Student: The target is a DUF6108 family protein from Prevotella: MANAQEGLAVNNIFQQYGHSKGCKMVVMKNTKLRGFHLIIYKSLTYPDKYAADINTHLKTDRRAAKKIREVIDNGSIASGYYMMPPHANGINRYVLFSHTSKGKGAVIYIEDELSPEDIMTICYTKRGW

The starting nanobody, numbered sequentially along its chain, is: QVQLVESGGGSVQPGGSLRLSCVVSGYTSSDYVIGWFRQVPGKGLEWVSGIDRRSGSTYYADSVKGRFTISQDNAKNTVYLQMNSLKPEDTAMYYCAAMELINDDFAILFYWGKGTQVTVSS

Here is the predicted structure of the unmutated complex.
Amino acid sequence: MANAQEGLAVNNIFQQYGHSKGCKMVVMKNTKLRGFHLIIYKSLTYPDKYAADINTHLKTDRRAAKKIREVIDNGSIASGYYMMPPHANGINRYVLFSHTSKGKGAVIYIEDELSPEDIMTICYTKRGW
Amino acid sequence: QVQLVESGGGSVQPGGSLRLSCVVSGYTSSDYVIGWFRQVPGKGLEWVSGIDRRSGSTYYADSVKGRFTISQDNAKNTVYLQMNSLKPEDTAMYYCAAMELINDDFAILFYWGKGTQVTVSS
Repeated sequence: MANAQEGLAVNNIFQQYGHSKGCKMVVMKNTKLRGFHLIIYKSLTYPDKYAADINTHLKTDRRAAKKIREVIDNGSIASGYYMMPPHANGINRYVLFSHTSKGKGAVIYIEDELSPEDIMTICYTKRGW
Repeated sequence: QVQLVESGGGSVQPGGSLRLSCVVSGYTSSDYVIGWFRQVPGKGLEWVSGIDRRSGSTYYADSVKGRFTISQDNAKNTVYLQMNSLKPEDTAMYYCAAMELINDDFAILFYWGKGTQVTVSS
């Protein structure tokens, strides 16, 4: 099966850490919500010790991305939401992440027909959860 | 593998009540939440309510506060959404999702349910 993240460094994150101790990877493919189609959803939760390497891969992908949202904390990007160049077949591709020096980090990769606002609703919750 | 099954949707007149259920199986994480989302055809997704299954803490969108109550029965691995005083604008497909919260405001999906329809009309 063709790699949905072809040409993106985020693929290395999932390949290297997807089964590593302390990490949790989720993959959902061809999931239909009413009126929408999640073609692929991949997420990885990781401990802080992998954050520096994961950020290196994310940095590579950000160079070609349209930045939808970034949160800066003490000079570092604490979270980010990026629209990547589309897949060769025209499907939209998104990378999202959140991480701190003392907590869990997470990376999400999405190919879908959802709007950026719908992705925001799914991945960013109201304060106080 | 995580599975979620929603049920309890249906048709009701304004002012009526429905109770949605979300049965969770295969999920053993100690750090997870169940969220309810809804979608009107042709419109965006709206977060409705959430419960932290570990702590029991509950959360509501302003549009449903005082009318909807989320609760759980851990023995049955089930989350309920009691919807009272229903209005036509509550008409939507309702989905439950199993999620982990990172840093209070970033969610990782484990699974979306397939949805259950709620229709509120005269």

Tutor: All structures and changes in binding discussed here are a model's predictions, not measurements.

Student: What does Y59E do to the binder?

Tutor: Tyr59, in CDR2, lies against the target's Trp129. The mutant scores below the starting design, which remains the incumbent. No reliable pose emerges, but a charged glutamate is probably a poor substitute for an aromatic ring beside tryptophan.

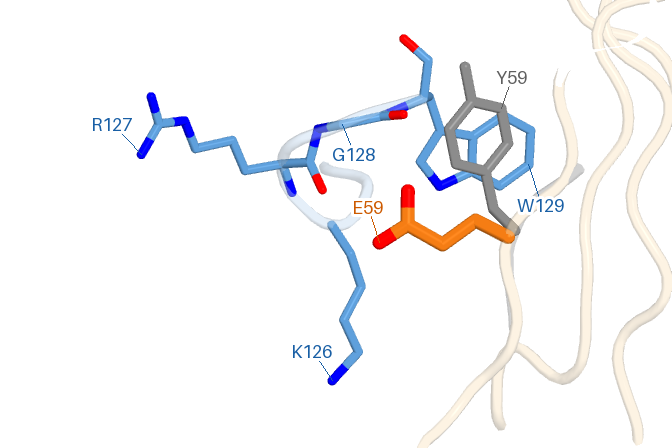
Y59E overlaid on the earlier pose near target residues Lys126 to Trp129, with the old side chain gray, the new one orange and the target's residues blue. Only one of the repeated predictions is pictured each time, with dashes for its possible hydrogen bonds; the discussion ignores those that don't recur across predictions.

Student: What about A107L, in CDR3?

Tutor: Ala107 nestles against the target's Cys123, and their backbones share a hydrogen bond. The mutation is predicted to be damaging. The model cannot place this binder with confidence; leucine may be too bulky where the backbones approach so closely.

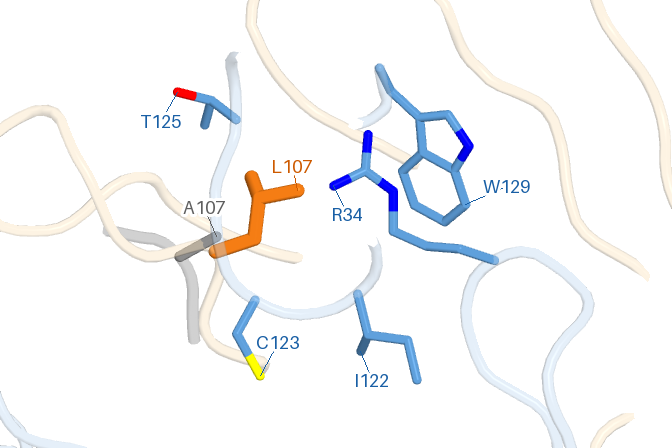
A107L beside the target's Ile122, Cys123 and Thr125.

Student: And F110I, further along that loop?

Tutor: Phe110 rests on Val26, in a target strand. This design scores above the incumbent and replaces it. Ile110 only grazes the target's Val26 and Met28, and the binder's Ile108 loses touch with the target's Ala106, so the contacts do not explain the gain.

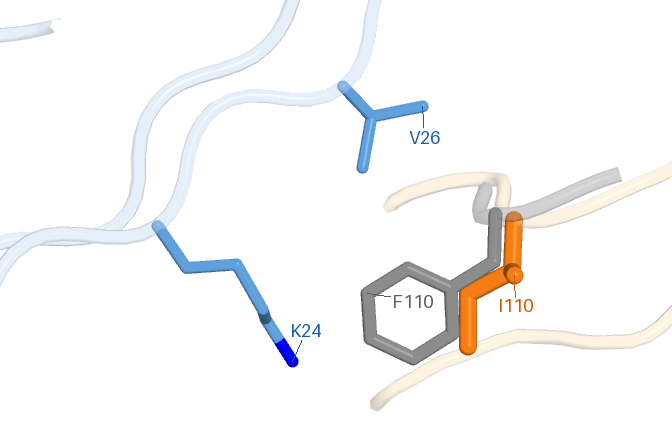
F110I with the target's Lys24 and Val26.

Student: With Ile110 carried forward, how does I34A fare?

Tutor: Ile34, in CDR1, only brushes the target's Trp129. Alanine is predicted to be very harmful, and leaves the pose uncertain. So faint a contact hardly accounts for that. This position usually points into a nanobody's core, so shrinking it may unsettle the loops.

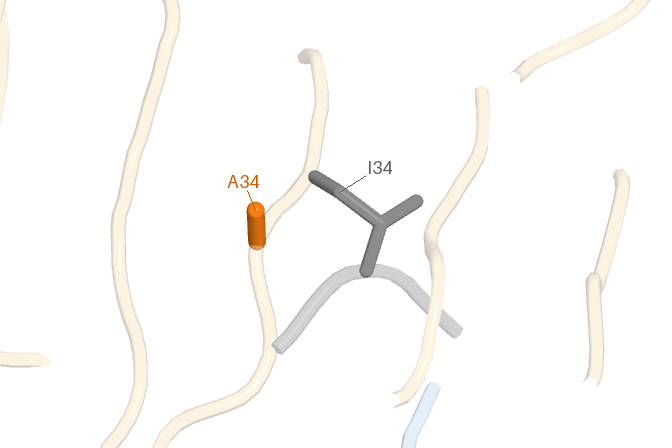
I34A, with no target residue near enough to be drawn.

Student: What happens next door, with V33A?

Tutor: Val33 sits against the target's Trp129. The design scores far below the incumbent. There is no trustworthy pose to inspect, but trimming valine to a methyl group plausibly removes part of the nonpolar seat for that tryptophan.

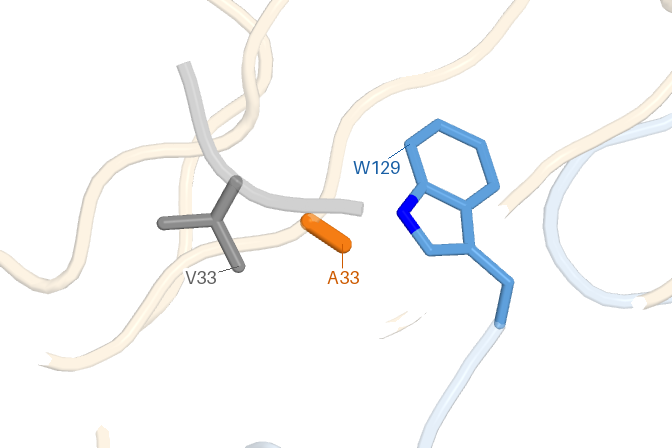
V33A beside the target's Trp129.

Student: Back in CDR3, what does F106R do?

Tutor: Phe106 fills a largely hydrophobic pocket formed by the target's Leu96, Phe97, Ser98, Ala106, Ile108 and Tyr124. Arginine is predicted to be severely damaging. No dependable pose results, probably because burying a charge among those residues is costly.

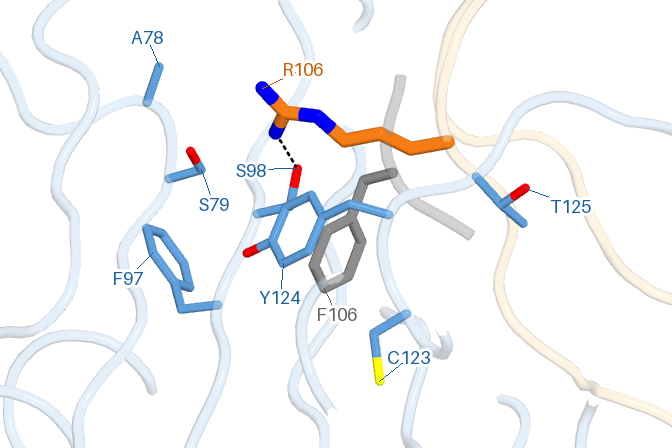
F106R with target residues including Phe97, Ser98, Cys123 and Tyr124.

Student: And F106L?

Tutor: This replaces the same ring in the same pocket. It scores far above the incumbent and takes over. Leu106 keeps most of the pocket contacts, trading the target's Ala106 for Cys123. The binder's Asp104 gains a salt bridge to the target's Lys126, its Asp105 gains a hydrogen bond to Ser79, and its Met99 moves from Trp129 to Thr125. A smaller hydrophobic side chain may let the whole loop settle better.

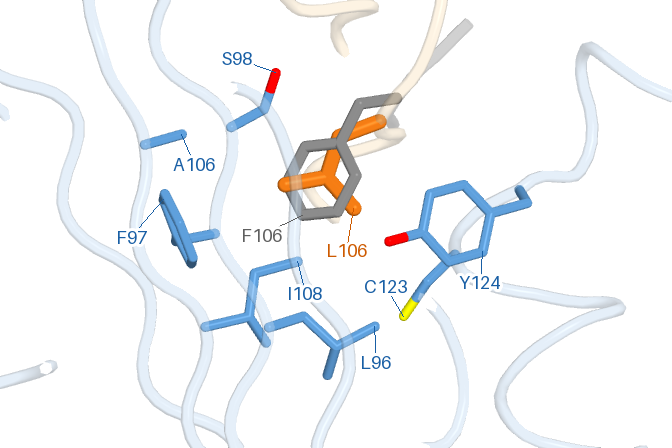
F106L among the target's Leu96, Phe97, Ser98, Ala106, Ile108, Cys123 and Tyr124.

Student: The incumbent now carries Leu106 and Ile110. What does I102N do to it?

Tutor: Ile102, in CDR3, leans on the target's Lys104 and Ala106. The mutation is predicted to be strongly harmful, with no convincing pose. Asparagine is similar in size but polar, so it likely suits alanine and the lysine's hydrocarbon stem poorly.

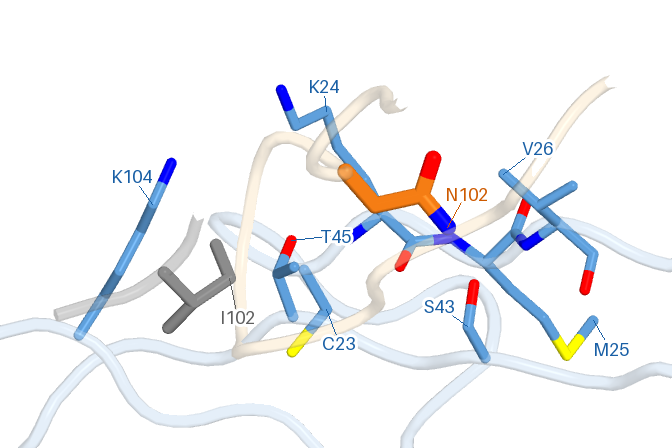
I102N overlaid on the earlier pose, near target residues including Lys24, Val26 and Lys104.

Student: How about E100Y?

Tutor: Glu100, also in CDR3, forms salt bridges with the target's Lys24 and Lys104. This design scores far below the incumbent. Tyr100 finds no stable partner and the binder shifts: its framework Phe37 leaves the target's Thr121 and Ile122 for Leu33 and Trp129, and its Leu45 loses a backbone hydrogen bond to Asp118. The negative charge seems to hold the binder in register.

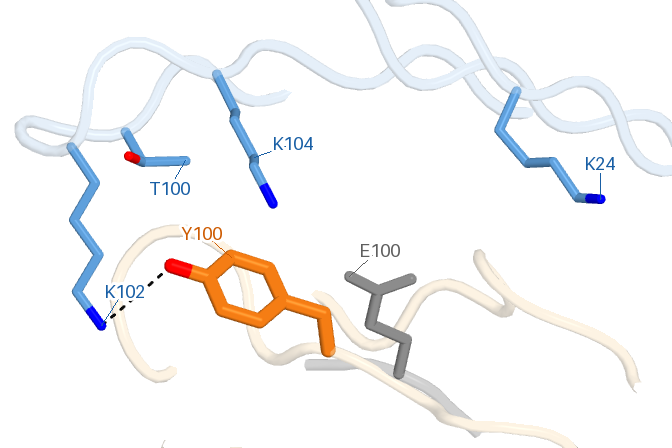
E100Y with the target's Lys24, Thr100, Lys102 and Lys104.

Student: What comes of I108R?

Tutor: The binder's Ile108, in CDR3, lies across the target's strands at Ser43, Ala106 and Ile108. Arginine is predicted to be damaging. It hydrogen bonds to Ser43 and touches Thr45 and Ile108, but brings its positive charge near the target's Lys24, while the binder's Ala107 stops packing against Cys123. Repulsion and poorer packing probably outweigh the new bond.

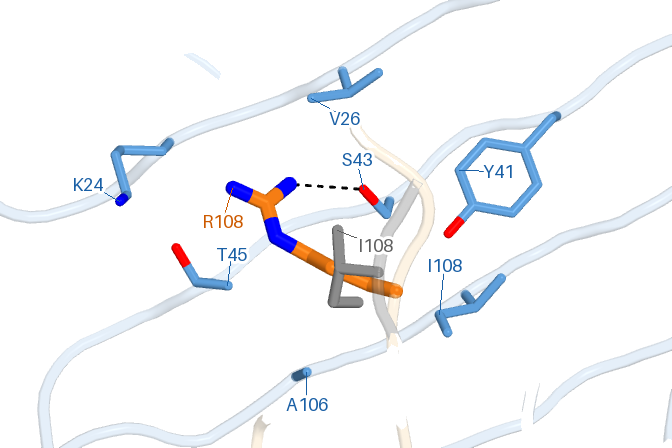
I108R among target residues including Lys24, Ser43, Thr45 and Ile108.

Student: What if the binder gets L106Y?

Tutor: Leu106 occupies the pocket of the target's Leu96, Phe97, Ser98, Ile108, Cys123 and Tyr124. Tyrosine scores far below it, and the pose is unresolved. Leucine already beats phenylalanine here, so restoring the ring and adding a hydroxyl likely makes the side chain too large and too polar.

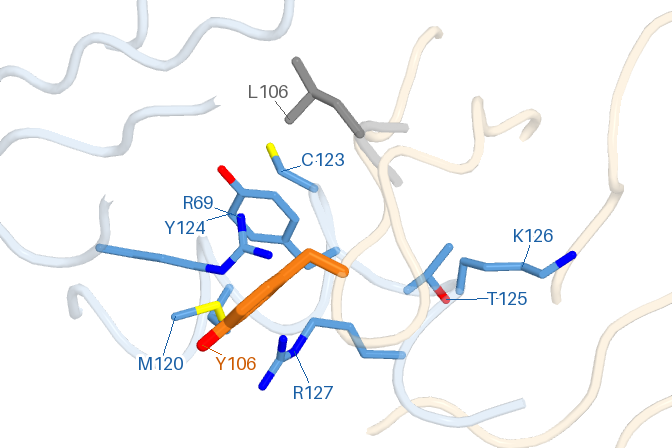
L106Y overlaid on the earlier pose, near target residues including Arg69, Cys123 and Tyr124.

Student: And N103E?

Tutor: Asn103, in CDR3, hydrogen bonds to the target's Ser98 and touches Thr100. The mutation is predicted to be highly damaging. The model settles on no firm pose; glutamate is longer, charged and has no side-chain hydrogen to donate, any of which could spoil the fit.

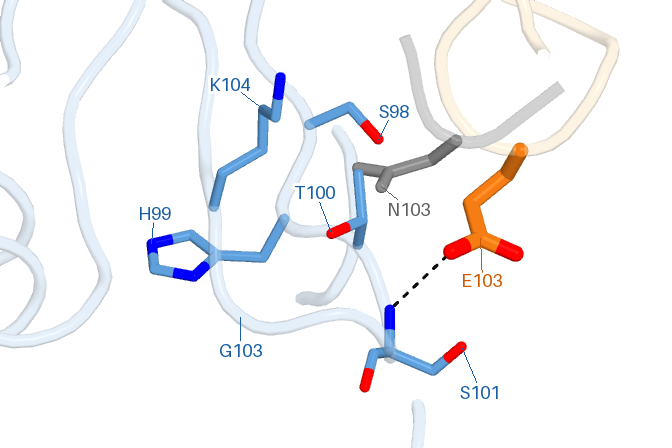
N103E beside target residues including Ser98, His99, Thr100 and Ser101.

Student: What about its neighbor, with D104N?

Tutor: Asp104 makes the salt bridge to the target's Lys126. Asparagine is predicted to be tolerated, scoring about level, so the incumbent stays. Asn104 hydrogen bonds to the same lysine, and the binder's Gln39 picks up contact with the target's Gly35. A neutral polar partner apparently suffices here.

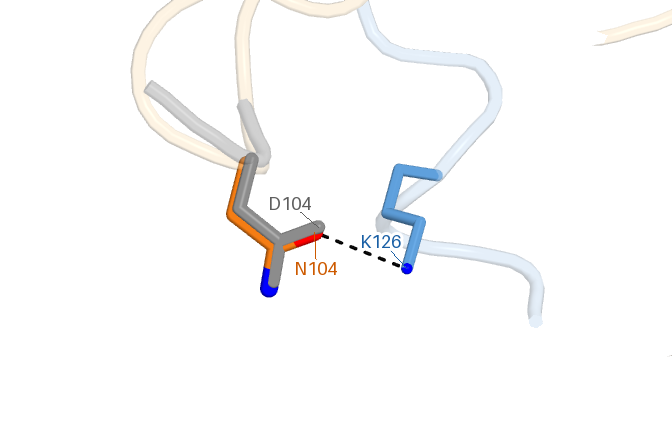
D104N with the target's Lys126.

Student: How does Y59W do in CDR2?

Tutor: Tyr59 still lies against the target's Trp129. This design scores below the incumbent. Trp59 keeps that contact, but others rearrange. The binder's Phe37 gains the target's Thr125 and its Asp105 bonds to Ser98, while Asp105 leaves Tyr124 and Asp104 loses its salt bridge to Lys126. The larger ring may nudge the interface; tyrosine beats both this and glutamate.

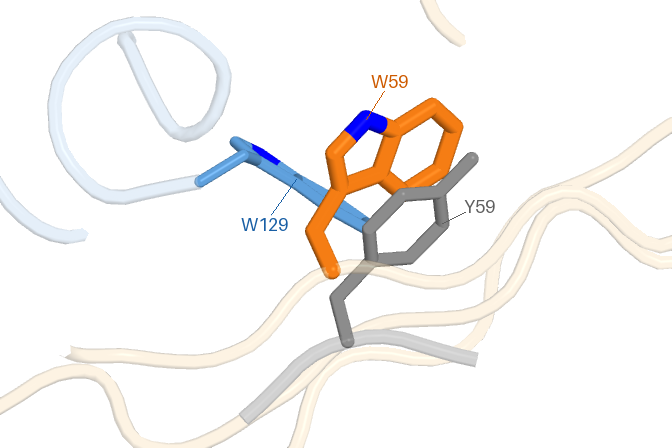
Y59W beside the target's Trp129.

Student: And N103D, in CDR3?

Tutor: Again the residue replaced is Asn103, which bonds to the target's Ser98 and contacts Thr100. Aspartate is predicted to be very harmful. It bonds to the target's Ser101 instead, while the binder's Met99 loses Thr125 and its Leu109 and Trp112 lose Ile122. Aspartate is about asparagine's size, so with the glutamate result this suggests the position needs a neutral amide or its hydrogen bond donor.

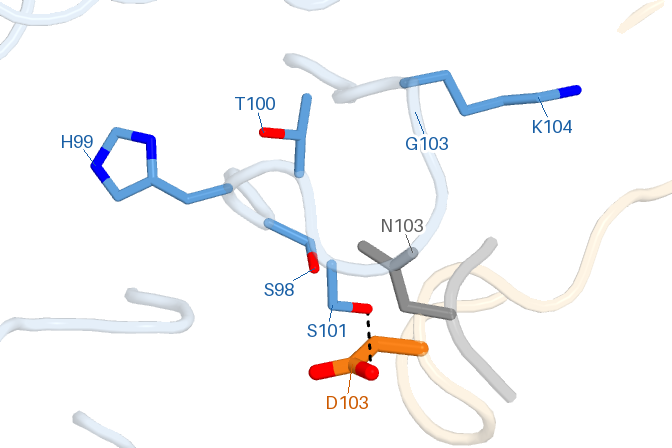
N103D near target residues including Ser98, Thr100 and Ser101.

Student: What does D105L do?

Tutor: The binder's Asp105 forms a salt bridge with the target's Arg69, hydrogen bonds to Ser79 and rests on Tyr124. The mutant scores far below the incumbent. It adopts a different pose, with Leu105 in the pocket around the target's Leu96 and Phe97, which Leu106 fills in the incumbent. Swapping a polar anchor for a competing leucine seems to pull the loop out of register.

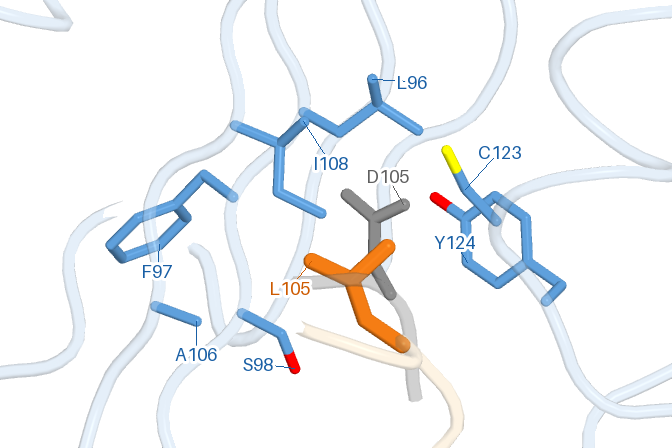
D105L with the old binder overlaid on the new pose, among target residues including Leu96, Phe97, Ile108 and Tyr124.

Student: What about the opposite exchange, L106D?

Tutor: Leu106 is the residue in that pocket, against the target's Leu96, Phe97 and Ile108. Aspartate is predicted to be severely harmful, and no credible pose appears. As with arginine, the likely cost is a charge in nonpolar surroundings.

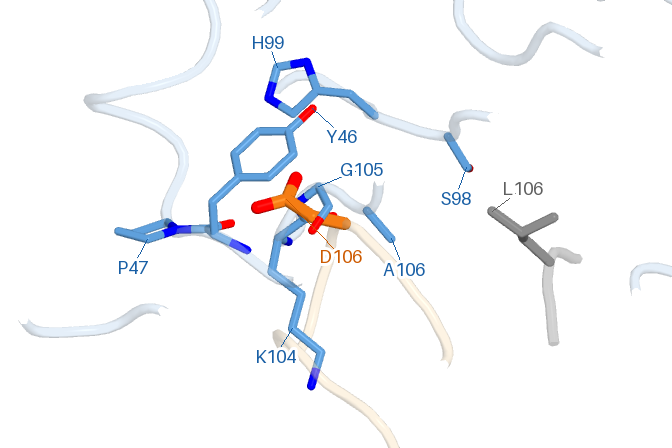
L106D overlaid on the earlier pose, near target residues including Ser98, His99 and Ala106.

Student: And G50W, in CDR2?

Tutor: Gly50 makes only glancing contact with the target's Trp129. The design scores far below the incumbent. Trp50 does reach the target's Thr125 and Trp129, but the binder's Trp47 moves from Gly128 and Trp129 to Thr125 and Arg127, and its Met99 loses Thr125. Glycine probably leaves room that the target's tryptophan needs.

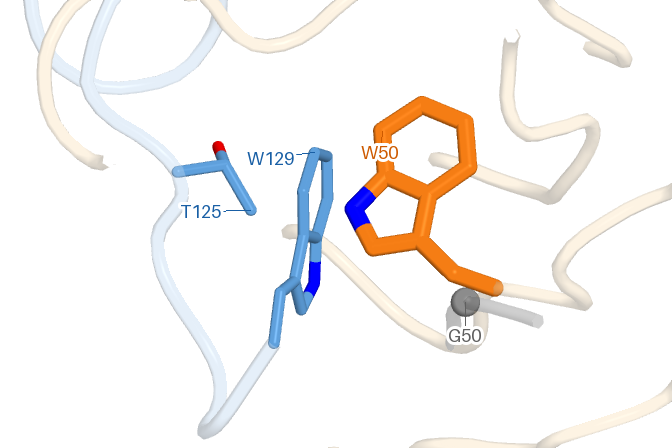
G50W with the target's Thr125 and Trp129.

Student: Which design comes out best overall?

Tutor: The one carrying F110I and F106L. It scores far above the start, though its predicted interface is only moderately confident. Its sequence is: QVQLVESGGGSVQPGGSLRLSCVVSGYTSSDYVIGWFRQVPGKGLEWVSGIDRRSGSTYYADSVKGRFTISQDNAKNTVYLQMNSLKPEDTAMYYCAAMELINDDLAILIYWGKGTQVTVSS

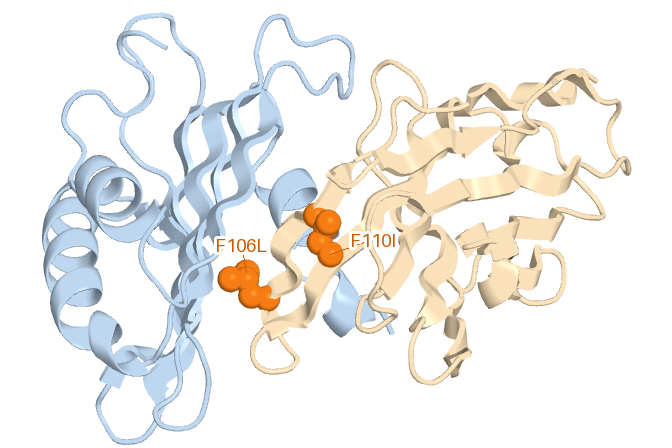
The final complex, with the target pale blue, the binder pale orange and the side chains changed from the start shown as orange spheres.

Student: So what does this target want from a binder?

Tutor: The predictions favor a CDR3 that puts a medium-sized hydrophobic side chain into the target's Leu96 and Phe97 pocket. At binder position 106, leucine beats phenylalanine, while tyrosine and either charge do very poorly. Nearby, they favor nonpolar Ile102 and Ile108, a small Ala107, and isoleucine over phenylalanine at 110.

The polar preferences are specific too: binder Glu100 for the target's Lys24 and Lys104, Asp105 for Arg69 and Ser79, and neutral Asn103 for Ser98. Position 104 accepts aspartate or asparagine. Around the target's Trp129, the model prefers the binder's Val33, Tyr59 and space-leaving Gly50, with Ile34 probably supporting the fold. The binder's framework residues Phe37, Leu45, Tyr95 and Trp112, whose substitution is untested, cover the target's Leu33 and the helix around Ile122.

The changes the predictions disfavor are extra bulk at binder positions 50, 59 and 107, trimming at 33 and 34, acids at 59 and 103, positive charge near the target's Lys24, and the loss of the acids at binder positions 100 and 105.